The target was acyl carrier protein from Pseudomonadota.

Target sequence: MMSIIEELQPIFRSVFEDTGLIVTREMSANDVENWDSLNHITLIVEIELHTGLTLTTEDLMNLANVGDFIDMLESKGFIPNGAG

Starting nanobody, numbered sequentially along the chain: QVQLVESGGGLVQAGDSLRLSCAASGRYFDIAAMGWFRQAPGKERERVASIDVNDGRTDYADSVKGRFTISRDNAKRTLYLQMNTLKPEDTAVYYCAAVLGSFSMYWGQGTQVTVSS

This is the structural model for those sequences.
């Protein structure tokens, strides 16, 4: 069984060009050198493509870290290892 | 809070040009990147172009490379999209987006661009 973090980790690694990146719920842009604002846009696009979700301003507002982002995805119905 | 207001859309003919504008207000001093997205009827929203506020690095969708140019006027806090050689396939609602250094991402309300043949 794969967690949401485990499923999304390859996307984070690819977008941030860091094959050794270990994603945690507490992680934020301040913790990752290549997590600049342009790559943040790329991350959101790649996650929308992977999950099939459309993320609104309300969905993306006030997210402090990866954990908040994952909680938001779950609230929109994303299920790891499920059909997208 | 960040507020984004797009303008400049309209009905044009294939081959025409348009320039879209996006005025940013609110916590605009926290904006670290901006971009243009579009959504055609029945399709997923797609990225058109994006720009880093600090270093000016840009990225474009393959479908618009060479025709569209993203730019910013820092003094006016306005993002632009110059759209040249418009095609019917460019017909969509165009949205401005901003991302803050804090992960928060904001969307504007959109402006309609319609390109007739």
């Amino acid at each position: 069984m794969m967690s949401i973090i485990e499923e999304l980790q390859p996307i984070f690694r690819s977008v941030f060009e860091d094959t050794g990146l270990i994603v945690t719920r507490e992680m934020s842009a301040n913790d990752v050198e290549n997590w600049d604002s342009l790559n943040h846009i790329t991350l959101i696009v790649e996650i929308e493509l992977h999950t099939g979700l459309t993320l609104t301003t309300e969905d993306l507002m006030n997210l402090a870290n990866v954990g908040d982002f994952i909680d938001m995805l779950e609230s929109k119905g994303f299920i790891p290892n499920g059909a997208g | 809070q960040v507020q984004l207001v797009e303008s400049g859309g309209g009905l044009v003919q294939a081959g025409d040009s348009l320039r879209l504008s996006c005025a940013a207000s609110g916590r605009y001093f926290d904006i670290a990147a901006m971009g243009w997205f579009r959504q055609a009827p029945g399709k997923e929203r797609e990225r058109v172009a994006s720009i880093d506020v600090n270093d000016g690095r840009t990225d474009y969708a393959d479908s618009v490379k060479g025709r569209f140019t993203i730019s910013r006027d820092n003094a006016k806090r306005t993002l632009y999209l110059q759209m040249n050689t418009l095609k019917p396939e460019d017909t969509a609602v165009y949205y401005c987006a901003a991302v803050l250094g804090s992960f928060s991402m904001y969307w504007g309300q959109g402006t309609q661009v319609t390109v007739s043949s």

All structures and binding changes were predicted by computation, and none was confirmed by measurement.

## Variant 1: L100I

With L100I in CDR3, predicted binding suffered. The leucine had only grazed target S37, and the isoleucine variant could not be placed reliably, so the contacts did not explain the loss. The starting design remained the parent sequence.

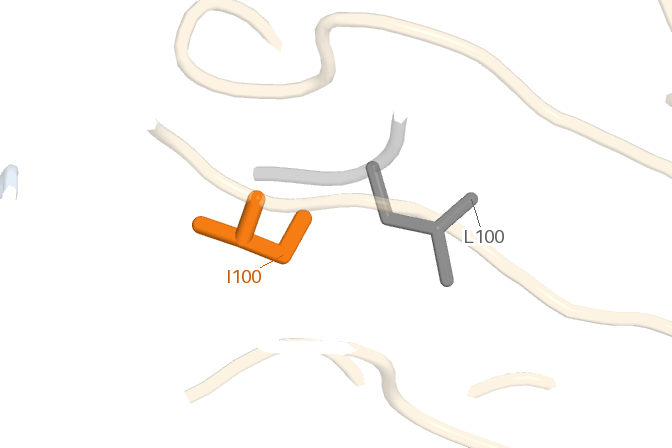
L100I, with the old side chain gray and the new one orange; target residues, blue in other close-ups, were too distant to draw. In every panel, a dashed line is a polar contact in that particular model; some don't hold up in repeat predictions, and the text doesn't count them.

## Variant 2: F103Y/Y106F

The F103Y/Y106F variant was predicted to bind more tightly and became the parent sequence. In CDR3, F103 had rested against target A29, W35, H40 and L63. Tyrosine exchanged the L63 contact for target D36 and S37 and added hydrogen bonds to the backbone of W35 and S37, plausibly through its hydroxyl.

Binder F106 lay against target T57 and M61, as the tyrosine had. Elsewhere, binder V99 and W107 lost their packing against target H40 and T57, respectively. The new hydrogen bonds offered a likely explanation for the gain, although the two edits were not separated.

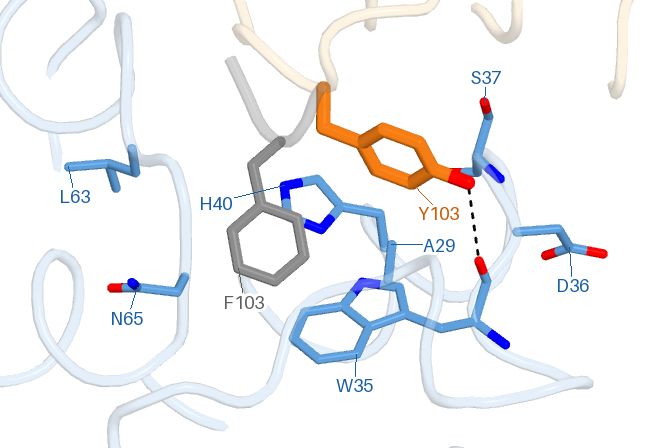
F103Y among target A29, W35, D36, S37, H40 and L63.

## Variant 3: A33K/R57Q

Engineered into the parent sequence, A33K/R57Q greatly loosened modelled binding and was discarded. A33 in CDR1 had touched target S37, while R57 in CDR2 had formed a salt bridge with target D36 and leaned on L38. No dependable complex emerged. Lysine may have been too bulky, and neutral glutamine could not have kept the salt bridge.

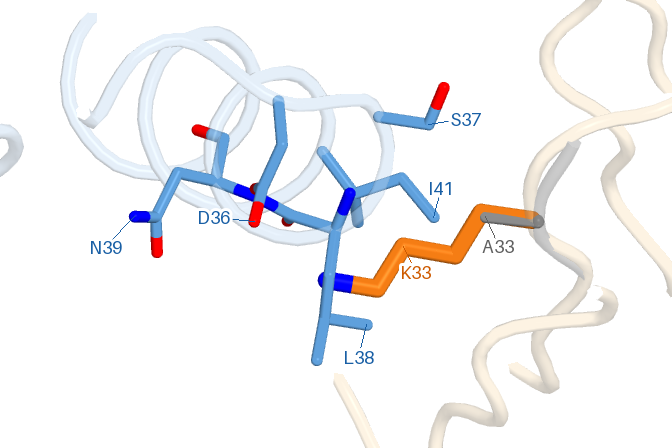
A33K laid onto the earlier pose, near target D36, S37, L38 and I41.

## Variant 4: L100T/S104N

With L100T/S104N, predicted binding improved, and both edits were carried forward. Binder T100, like leucine, only brushed target S37. Binder N104 kept serine's hydrogen bond to the backbone of target N62 and also reached M61. Binder V99 regained target H40, while Y103 lost its backbone hydrogen bond to that histidine. The longer reach of asparagine may have helped, but its share of the gain was not isolated.

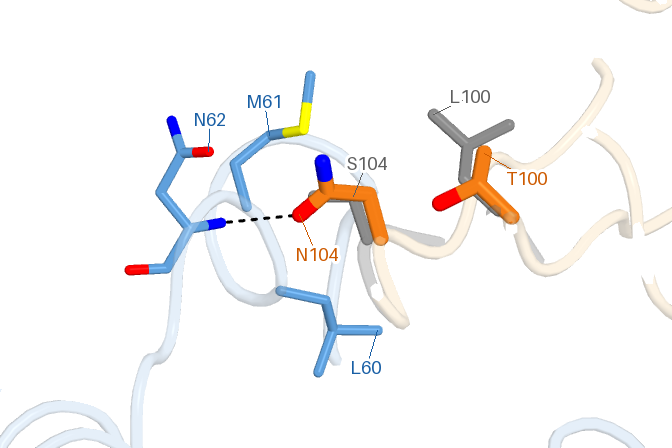
S104N and L100T, with target L60, M61 and N62.

## Variant 5: Y103F

The Y103F variant was predicted to bind far less tightly than the parent sequence and was dropped. Binder Y103 had contacted target A29, D36, S37 and H40 and hydrogen-bonded to the backbone of W35. Removing only its hydroxyl left no reliable binding arrangement. This suggested that the hydrogen bond mattered greatly in this background, even though the starting design had accommodated phenylalanine.

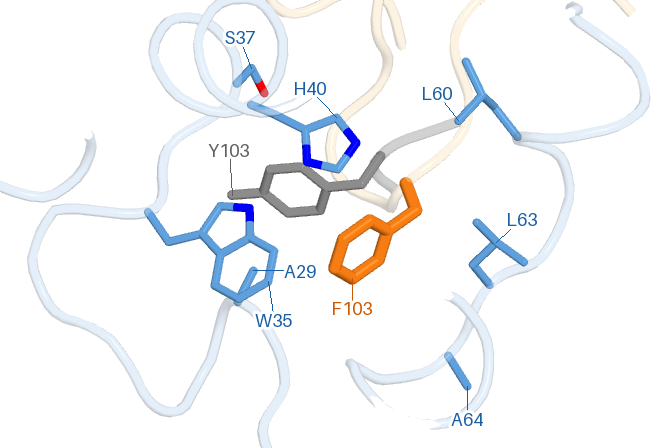
Y103F laid onto the earlier pose, near target A29, W35, S37 and H40.

## Variant 6: S50G/Y103V

Introducing S50G/Y103V sharply weakened computed binding, so the parent sequence stood. S50 in CDR2 had touched target I41, and glycine offered no side chain to replace it. Valine at binder position 103 lacked both ring and hydroxyl. Either loss could have contributed, and the complex was too uncertain to distinguish them.

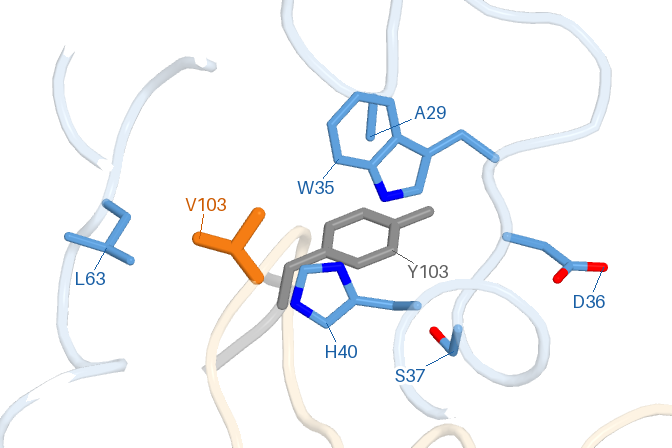
Y103V laid onto the earlier pose, near target A29, W35, D36, S37 and H40.

## Variant 7: V99Q

With V99Q, predicted binding suffered badly, and the edit was rejected. V99 in CDR3 had nestled against target S37, H40 and I41. No trustworthy structure was obtained, but a longer, polar side chain probably suited this helical surface less well than compact, nonpolar valine.

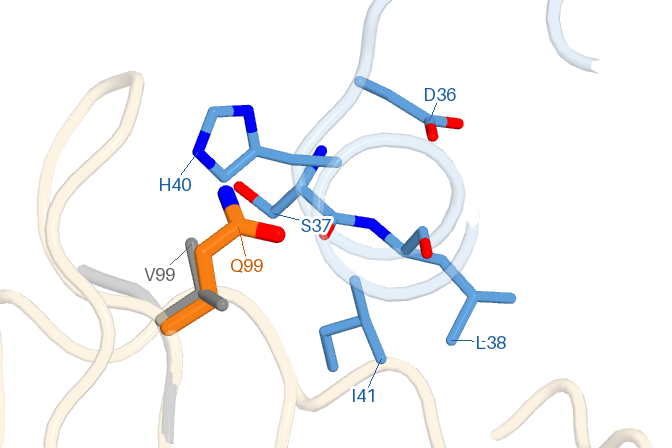
V99Q laid onto the earlier pose, near target S37, H40 and I41.

## Variant 8: D52N/F106L

The D52N/F106L variant was expected to bind much more weakly and was set aside. D52 in CDR2 had sat near target D36, so asparagine removed an apparent repulsion between negative charges. Leucine at binder position 106 removed the ring that had covered target T57 and M61. With the binding geometry unresolved, neither edit could be blamed alone.

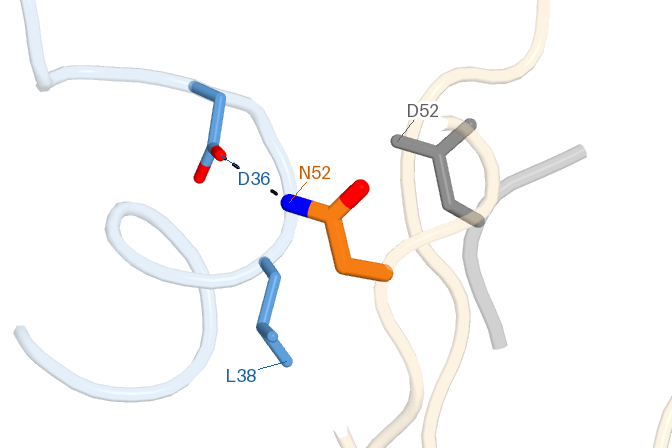
D52N beside target D36 and L38.

## Variant 9: Y103F/N104G

Built into the parent sequence, Y103F/N104G greatly loosened predicted binding and was not kept. The binder lost the hydroxyl implicated in bonding to target W35, along with the side chain that had touched target M61. It found no convincing placement. Since Y103F alone had caused a large loss, the effect of glycine remained unknown.

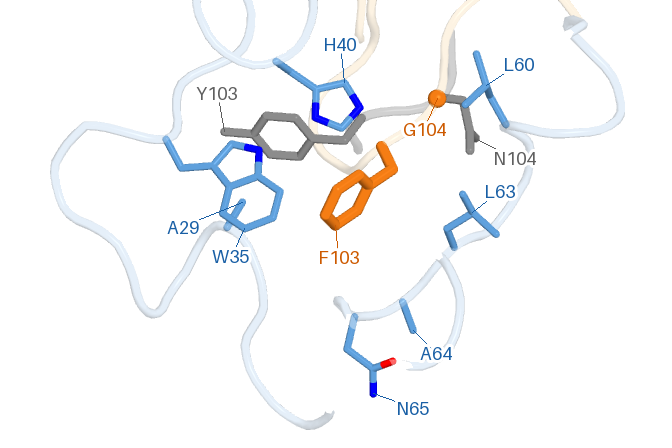
Y103F/N104G laid onto the earlier pose, near target A29, W35, H40, L60 and L63.

## Variant 10: V99T/Y103N

With V99T/Y103N, modelled binding fell steeply, and both edits were discarded. Threonine kept the shape of binder V99 but added polarity where valine had met target S37, H40 and I41. Asparagine could form hydrogen bonds but lacked the reach and broad ring of binder Y103. Both explanations were inferences, as the new contacts could not be established.

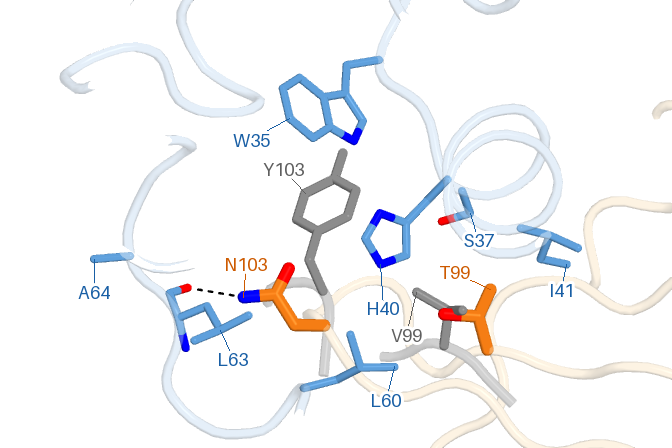
Y103N and V99T, with target W35, S37, H40 and I41.

## Variant 11: A33I/I51V

The A33I/I51V variant was predicted to bind far less tightly and was dropped. In the parent sequence, binder A33 touched target S37 and L38, whereas binder I51 only skimmed L38. Crowding by isoleucine at position 33 seemed plausible, but no reliable model showed it, and an effect of I51V was not excluded.

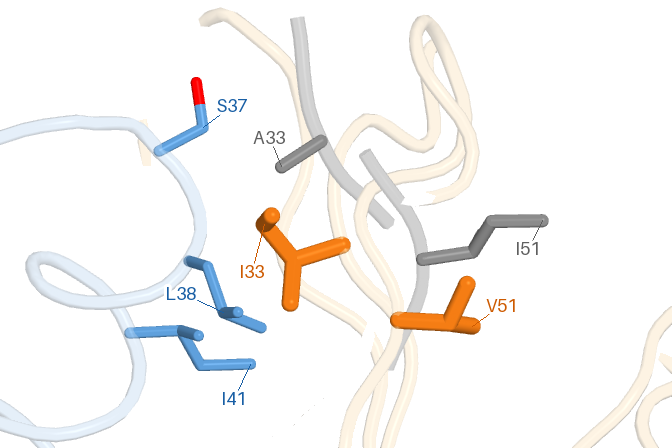
A33I/I51V with target S37, L38 and I41.

## Variant 12: M105D

Placed in the parent sequence, M105D severely weakened computed binding and was rejected. M105 in CDR3 had lain on a hydrophobic patch formed by target I44 and L60. The variant had no well-defined position on the target. Aspartate probably gave up that packing and brought a charge that would be costly to remove from water.

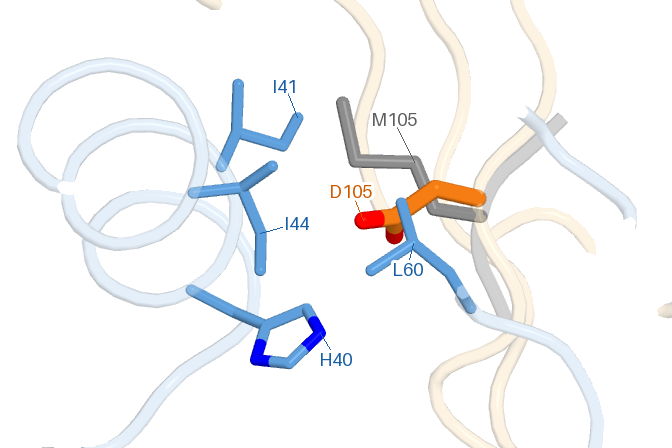
M105D near target H40, I41, I44 and L60.

## Variant 13: D52L

With D52L, predicted binding suffered greatly, and aspartate was retained. Leucine removed the like charge near target D36, yet no credible complex resulted. Both variants that neutralized binder D52 had thus fared poorly, this one without a second edit. The contacts did not explain the preference for aspartate.

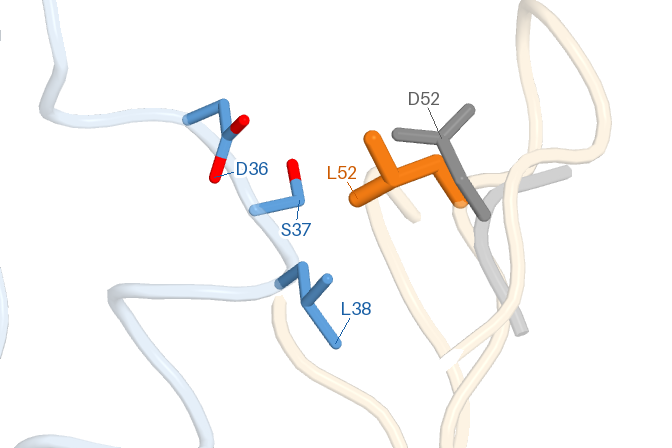
D52L beside target D36, S37 and L38.

## Variant 14: A33V/Y103L

The A33V/Y103L variant was computed to bind much less tightly and was not carried forward. Binder V33 still touched target S37 and L38. Binder L103 met target W35, S37 and H40 and made a backbone hydrogen bond to H40, but lost A29, D36 and the hydrogen bond to W35.

The changes spread further. Binder R45 lost its hydrogen bond to the backbone of target L55, and target D36 lost both its salt bridge with binder R57 and its proximity to binder D52. Together, the edits may have shifted how the nanobody sat.

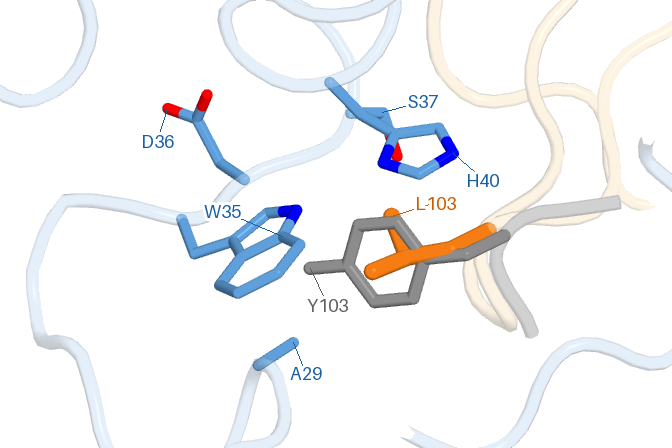
Y103L among target A29, W35, D36, S37 and H40.

## Variant 15: D59F

Engineered into the parent sequence, D59F tightened predicted binding and was kept. Neither side chain at this CDR2 position made a lasting target contact, but binder framework residue R47 gained packing against target T42. The benefit was probably indirect: removing a negative charge may have freed the arginine to turn toward the target.

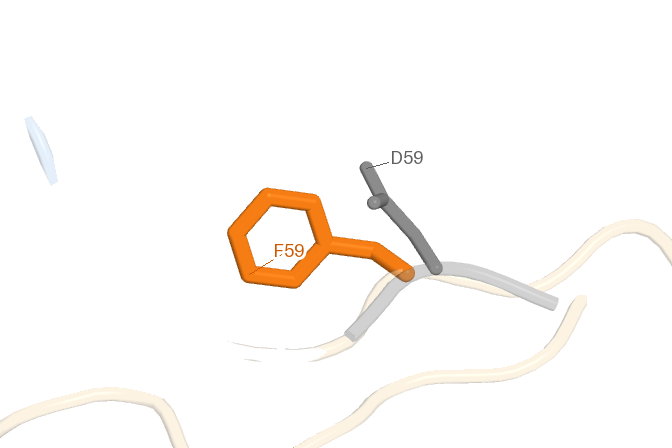
D59F, with no target residue close enough to draw.

## Variant 16: A32G

With A32G in CDR1, modelled binding improved, and this variant became the parent sequence. Alanine and glycine both only grazed target S37, so the contacts gave no explanation. Glycine permits a wider range of backbone angles and may have let the loop settle more comfortably.

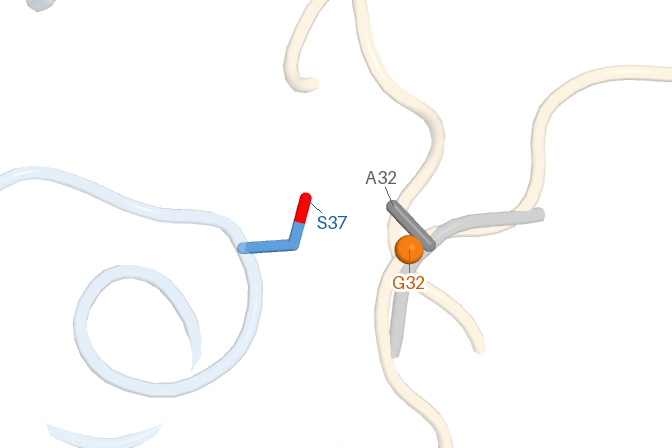
A32G beside target S37.

## Variant 17: S50D/Y103W

The S50D/Y103W variant was predicted to bind far more weakly and was discarded. Binder D50 kept target I41 and added L38, putting a charge against two hydrophobic side chains. Binder W103 touched only target W35 and H40, losing A29, D36, S37 and the hydrogen bond to W35. Binder M105 gained target I41, while binder A33 lost target L38. Either the poorly matched charge or the loss of tyrosine could have outweighed the added contacts.

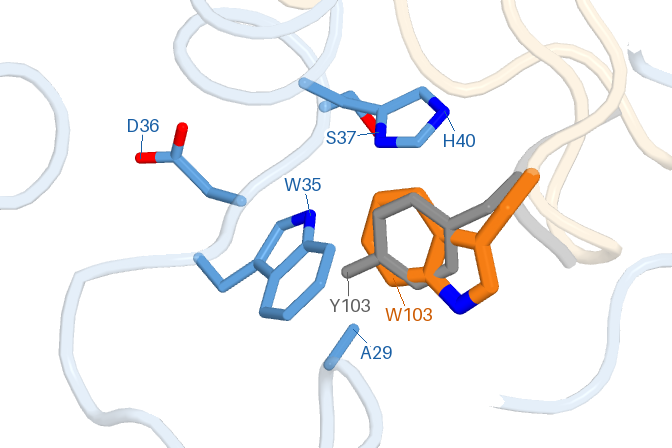
Y103W among target A29, W35, D36, S37 and H40.

## Variant 18: A33N

Introducing A33N greatly loosened predicted binding, and alanine was retained. Binder A33 had fitted against target S37 and L38, and the asparagine variant could not be positioned with confidence. Every variant with a larger residue here had fared poorly, and this single edit gave the clearest suggestion that space was limited.

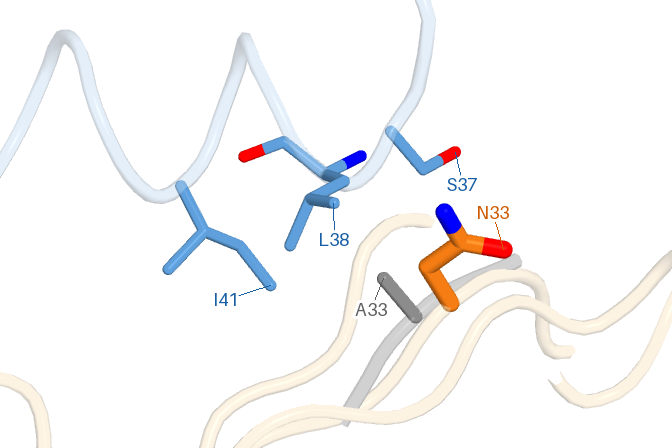
A33N near target S37, L38 and I41.

## The resulting design

The best design was variant 16, which carried A32G/D59F/L100T/F103Y/S104N/Y106F. It was predicted to bind far better than the starting nanobody, with a confidently modelled interface.

Final sequence: QVQLVESGGGLVQAGDSLRLSCAASGRYFDIGAMGWFRQAPGKERERVASIDVNDGRTFYADSVKGRFTISRDNAKRTLYLQMNTLKPEDTAVYYCAAVTGSYNMFWGQGTQVTVSS

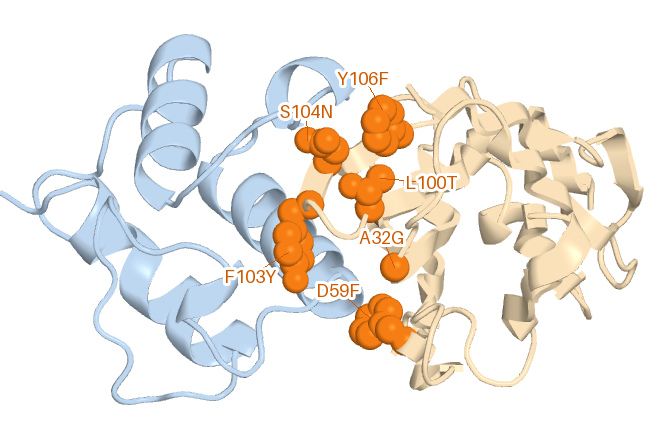
The final complex, with the target pale blue, the binder pale orange and side chains that differ from the start as orange spheres.

The predictions favored a CDR3 that combined nonpolar packing with hydrogen bonds to the target backbone. Binder Y103 supplied both, through its ring and its bond to target W35, and binder N104 did likewise at target M61 and N62. Compact V99 suited target S37, H40 and I41, hydrophobic M105 suited target I44 and L60, and an aromatic residue at binder position 106 covered target T57 and M61.

The unedited framework extended the interface: binder F37 met target I41 and V45, binder R47 met target T42 and V45, and binder W107 met target L55 to T57. Binder R45 and, in CDR2, R57 paired their positive charges with target E48 and D36, respectively.

Elsewhere in the binder, the predictions favored small residues at 32 and 33, phenylalanine at 59, and keeping S50 and D52, although S50 was only ever changed alongside another edit. They argued against enlarging A33, adding polarity at 99 or negative charge at 105, replacing Y103, and removing D52 merely because it lay near a like charge.